Engineer: A phenylalanine on a helix, ringed by binder side chains, marks this site on ribonuclease VapC from Methanotrichaceae.

The target sequence is: MIVLDTSALIDLFRGGEEVKGVIGGDVTTTIINYYEIFVGIRRYRSKTEEKFFRRFFSDIRILDFNLTAAERSSEIMARLMDLGISINAFDILISGIAVASGGETLMTKDRDFLSIAKVTELNIKVY

The starting design, a 64-residue minibinder, is: QLIFSKKQLKAIDKMLSLIDQIESNPGNSGEPKRRLREFVEEVKNDGEIMIDVAALGVERVLAQ

How do they fit together?

Analyst: All structures and binding outcomes here are computed predictions, with no laboratory measurement behind them. That phenylalanine is target F52, met by binder F4, I12, A55 and L56. The binder's opening loop forms backbone hydrogen bonds to target R14, Y44 and E49, while its first helix lies along target T48, K51 and R55.

Engineer: What does L2P/K44R do?

Analyst: Predicted binding is about the same, so the starting design stays. In the opening loop, proline rests against target Y44 as leucine does. Binder position 44, in the second helix, makes no lasting contact with the target as either lysine or arginine.

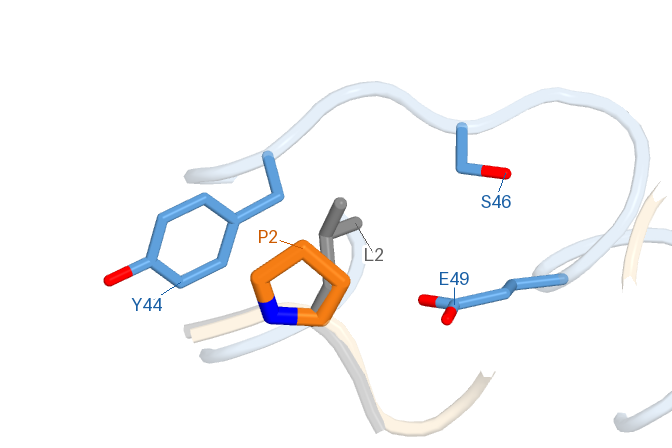
L2P near target Y44, S46 and E49, with the old side chain gray, the new one orange and target residues blue. Each close-up shows one of several predicted models, with close polar atoms joined by dashes; the discussion ignores those that don't recur across predictions.

Engineer: How about F4L/R60L?

Analyst: This variant is a poorer predicted binder and is dropped. Beforehand, binder F4 nestles among target F13, E49 and F52, while R60, in the third helix, forms a salt bridge with target D59 close to the like-charged R55. The variant has no reliably modelled position on the target. Losing either the ring or the salt bridge could matter, but the changes cannot be separated.

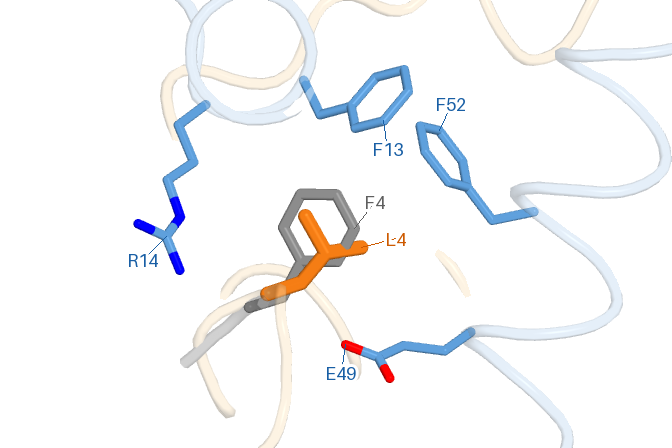
F4L with target F13, R14, E49 and F52.

Engineer: And Q1S?

Analyst: It is predicted to improve binding and is carried forward. Glutamine at the binder's tip lies against target Y44 and hydrogen-bonds to it through the backbone, whereas serine only grazes Y44 and E49. Binder I3, however, gains contact with target F13. A smaller first residue may let the loop settle better.

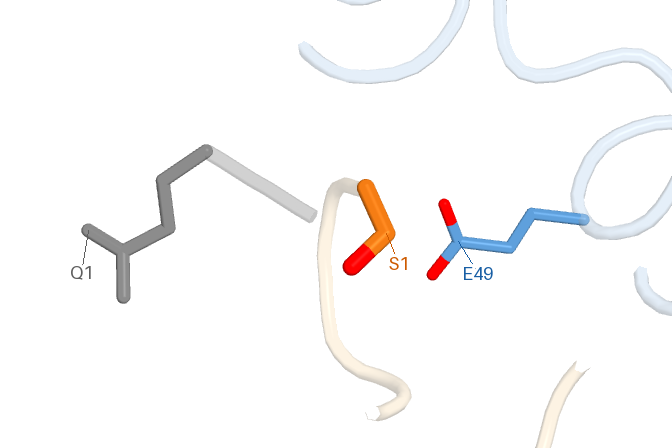
Q1S near target E49, with the old binder laid onto the new pose.

Engineer: What happens with D52N?

Analyst: The variant is a better predicted binder and becomes the best design so far. This residue, in a later binder loop, shifts its contact from target L12 to target F52. Binder F4 now reaches target F53, binder I51 meets target L12, and binder Q8 hydrogen-bonds to the backbone of target F13, although I3 loses its contact with F13. A neutral amide probably suits these nonpolar surroundings better than a charged carboxylate.

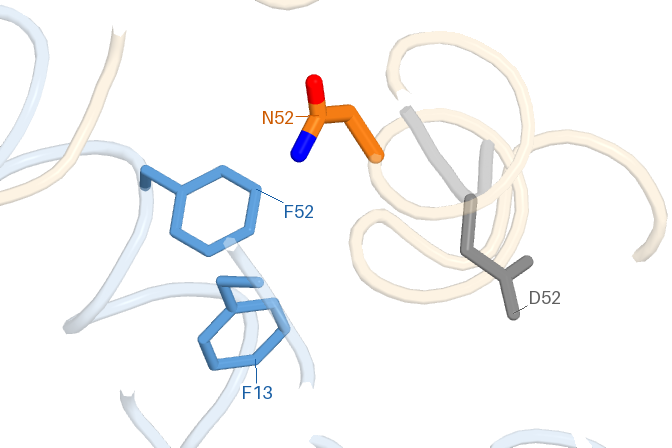
D52N with target F13 and F52, the old binder overlaid on the new pose.

Engineer: What comes of Q8E/A54D?

Analyst: Together they are predicted to improve binding greatly, and both are kept. In the first helix, position 8 trades its hydrogen bond to target F13 for a salt bridge with target R14. Loop position 54 touches target I23 before and after. Other contacts rearrange: binder L2 gains target F53, I3 regains target F13, and N52 bonds to the backbone of target L12, while binder F4, I19 and I51 lose target F53, R55 and L12, respectively. The salt bridge is a plausible cause, but this variant alone cannot assign the credit.

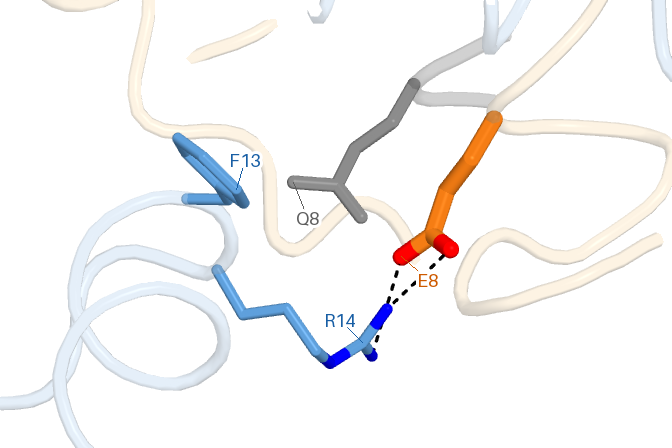
Q8E beside target F13 and R14.

Engineer: How does M50Y fare?

Analyst: It leaves predicted binding essentially unchanged and is not adopted. In the best design so far, this loop methionine only brushes target F13 and R14. Tyrosine leans more fully on R14, with no evident benefit.

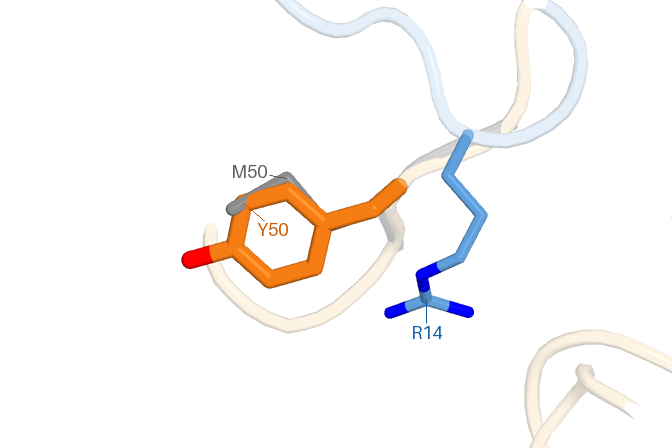
M50Y beside target R14.

Engineer: What about E8Q?

Analyst: That gives a far poorer predicted binder, so E8 stays. The salt bridge to target R14 disappears, and glutamine finds no stable partner. Because binder D54 remains, this reversal isolates position 8. The side chains are similar in size, which suggests that the negative charge is what counts.

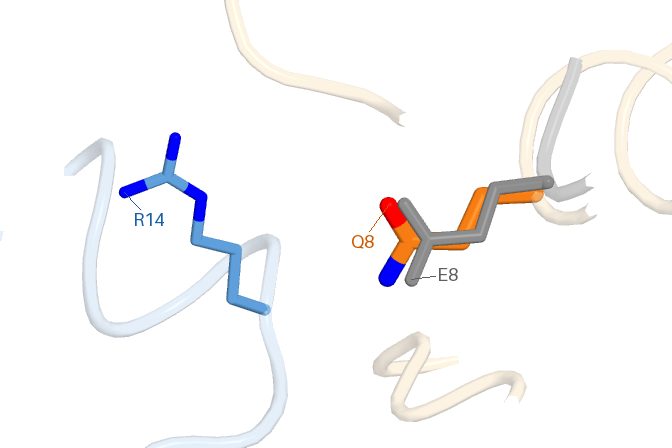
E8Q beside target R14.

Engineer: And M50L?

Analyst: Predicted binding hardly moves, and methionine is retained. Leucine, like tyrosine, makes fuller contact with target R14. Neither an aromatic nor a branched replacement gains anything, so this position appears tolerant.

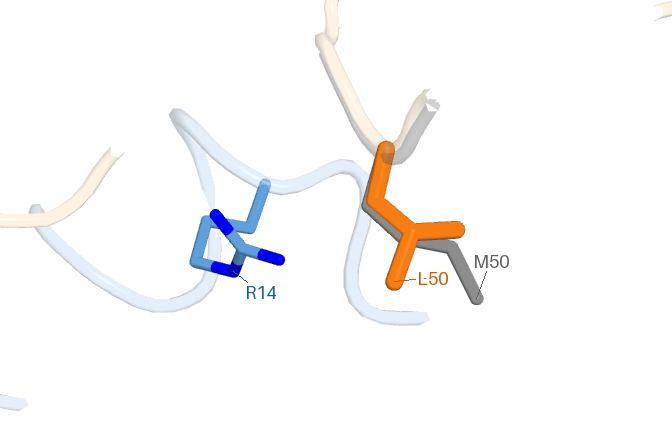
M50L next to target R14.

Engineer: What is the effect of I3K?

Analyst: It is predicted to impair binding severely and is discarded. Binder I3 fits into a hydrophobic patch of target I10, F13 and F53, with backbone hydrogen bonds to target R14 and E49. Lysine keeps only the bond to R14. Neighbouring L2 also leaves target G40, Y44 and E49, and new contacts from L2 to target I10 and from F4 to target R14 do not compensate. The cost of burying a charge probably displaces the loop.

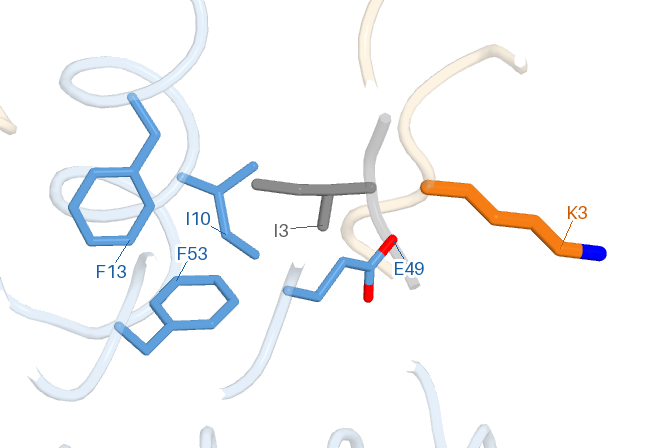
I3K with target I10, F13, E49 and F53.

Engineer: And I3H, at the same position?

Analyst: This too is a far poorer predicted binder, and isoleucine stays. Histidine preserves the contacts of position 3, so those alone do not explain the result. Elsewhere, binder L2 loses its bond to target E49 and its contact with F53, and binder D13 loses a hydrogen bond to target T48. Taken with lysine, this suggests that the patch prefers an aliphatic side chain to a polar one.

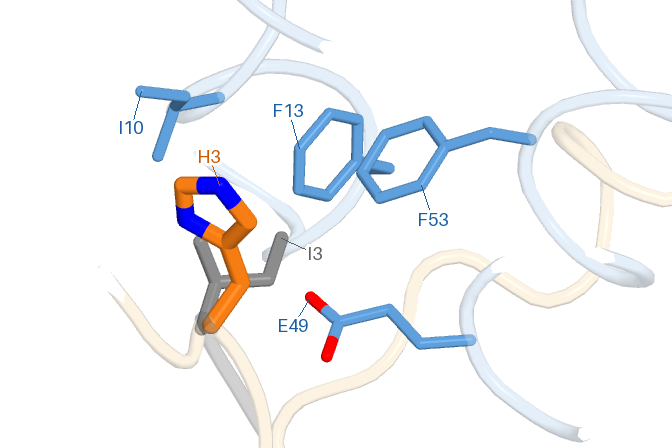
I3H among target I10, F13, E49 and F53.

Engineer: Where does N52H lead?

Analyst: The change is predicted to impair binding, so asparagine remains. By now binder N52 hydrogen-bonds to the backbones of target L12 and F13 and rests against F13. Histidine keeps all this and spreads onto target L12, G15, K20 and I23. Binder L56 gains side contact with target R55, but F4 loses target F13. The larger ring may disturb the fit nearby; a broader footprint need not be a better one.

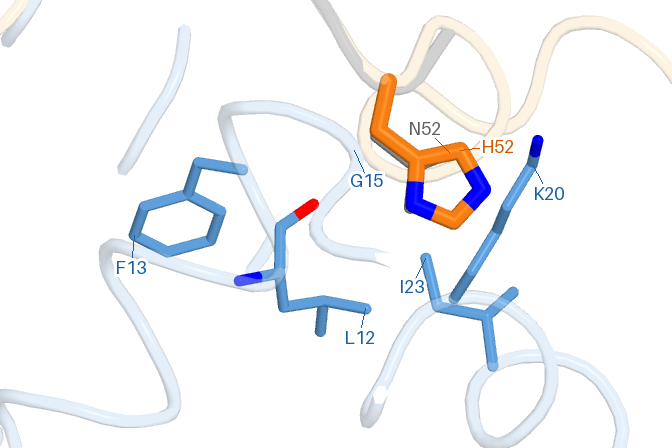
N52H with target L12, F13, G15, K20 and I23.

Engineer: What does S1D/E23G give?

Analyst: A poorer predicted binder, and neither change is kept. Position 1 loses its faint touch on target Y44 and E49, and position 23, in the first helix, loses its salt bridge with target R55. Binder L2 slips from target E49 and F53, and I3 from target F13, despite new packing against target R14 and R55. Glycine may destabilize the helix, and aspartate may be repelled by E49, but their separate effects are unknown.

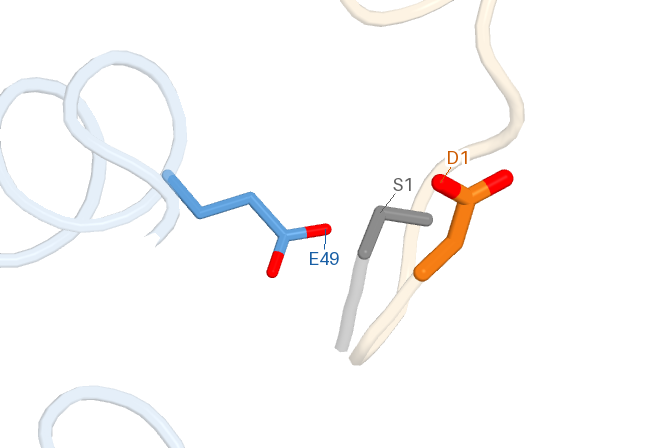
S1D near target E49.

Engineer: How does V61E turn out?

Analyst: It is predicted to impair binding sharply, so valine stays. This third-helix residue goes from skimming target R55 to forming a salt bridge with it, while target F13 gains binder A55 and loses I3. Those contacts do not readily explain so large a loss. Binder E23 already pairs with R55, so another acid there may offer little.

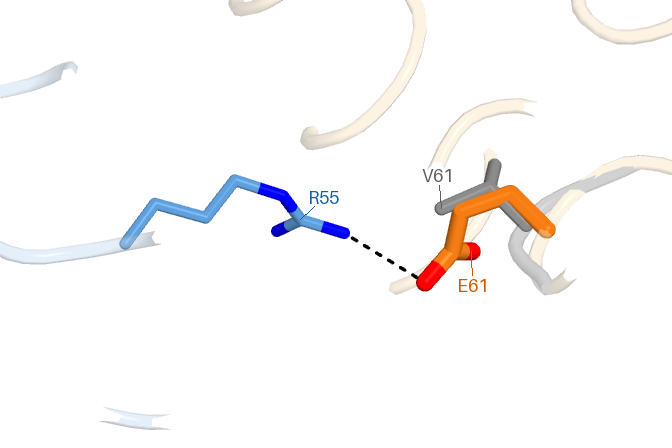
V61E beside target R55.

Engineer: What about L56V?

Analyst: The variant is a comparable predicted binder and is not carried forward. Both loop residues contact target F52 and make a backbone hydrogen bond to target R55, and valine also lies against R55. Binder D20 gains a salt bridge with target K51, while D13 loses packing against target T48. Either aliphatic side chain seems adequate.

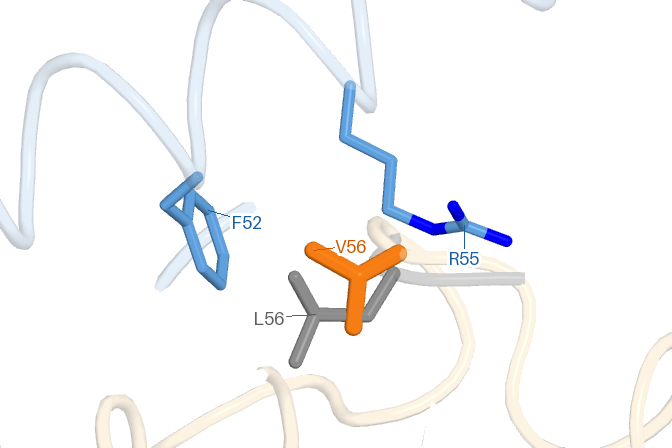
L56V with target F52 and R55.

Engineer: And F4Y?

Analyst: There is no clear difference in predicted binding, so phenylalanine stays. Tyrosine keeps the contacts with target F13, E49 and F52, reaches F53 and adds a hydrogen bond to the F13 backbone. Binder L16 gains target F52, while L2 loses target F53. The new bond may only repay the cost of taking the hydroxyl out of water.

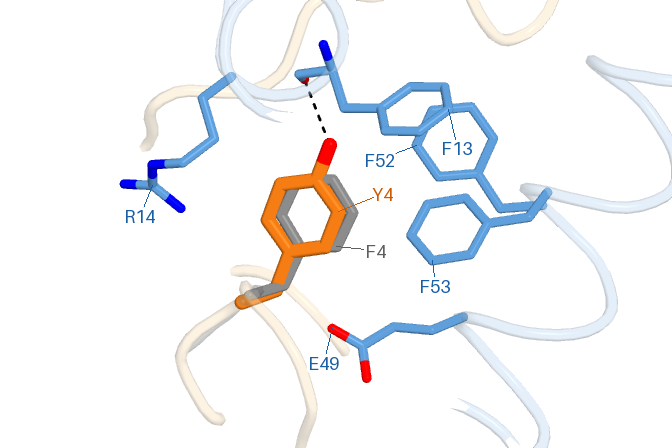
F4Y among target F13, R14, E49, F52 and F53.

Engineer: What does L2P do by itself on the best design so far?

Analyst: Here it is predicted to impair binding greatly, and leucine is retained. Binder L2 now contacts target G40, Y44 and F53 and makes a backbone hydrogen bond to target E49. Proline, which lacks a backbone amide hydrogen, keeps only Y44. Binder I3 and F4 both lose target F13, and D13 loses its bond to target T48, though D20 pairs with target K51. When L2P/K44R is tolerated in the starting design, L2 touches only Y44. The same change probably costs more once the loop is closely seated.

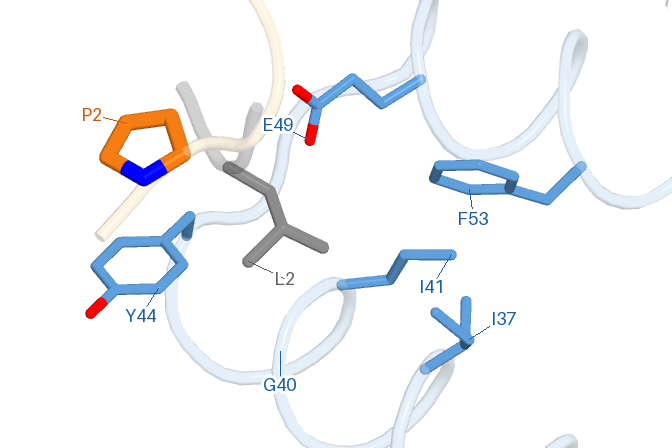
L2P with target I37, G40, I41, Y44, E49 and F53.

Engineer: Which design is best overall?

Analyst: The one carrying Q1S/Q8E/D52N/A54D, a far better predicted binder than the start, with a confidently modelled interface.

Its sequence is: SLIFSKKELKAIDKMLSLIDQIESNPGNSGEPKRRLREFVEEVKNDGEIMINVDALGVERVLAQ

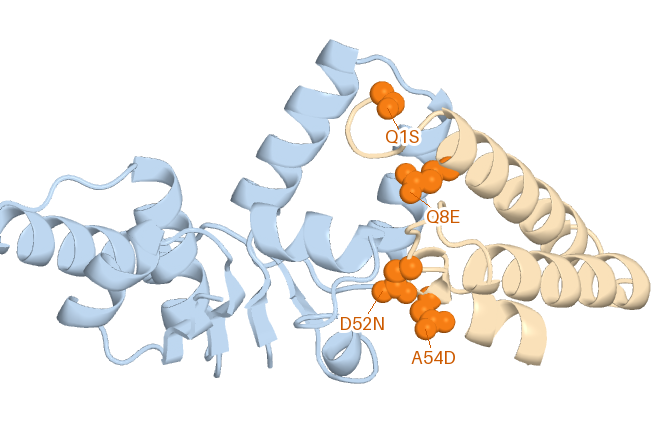
The whole final complex, with the target pale blue, the binder pale orange and side chains that differ from the start as orange spheres.

Engineer: So what does this target want from a binder?

Analyst: The predictions favor a hydrophobic opening loop that covers target I10, F13, Y44, F52 and F53 while its backbone bonds to target R14 and E49. On the binder, that means leucine at 2, isoleucine at 3 and phenylalanine or tyrosine at 4, preceded by a small serine. They also favor glutamate at 8, facing target R14, and a compact, neutral asparagine at 52, against the backbone of target L12 and F13.

Binder L9, I12, L16, A55 and L56 supply further nonpolar contact along the helix bearing target F52. Binder E23 and R60 pair with target R55 and D59, though neither is changed alone. Positions 50 and 56 tolerate the hydrophobic replacements tried.

The predictions disfavor lysine or histidine at binder position 3, proline at 2 in the seated loop, loss of the charge at 8, aspartate or histidine at 52, and glutamate at 61, even though it adds a salt bridge.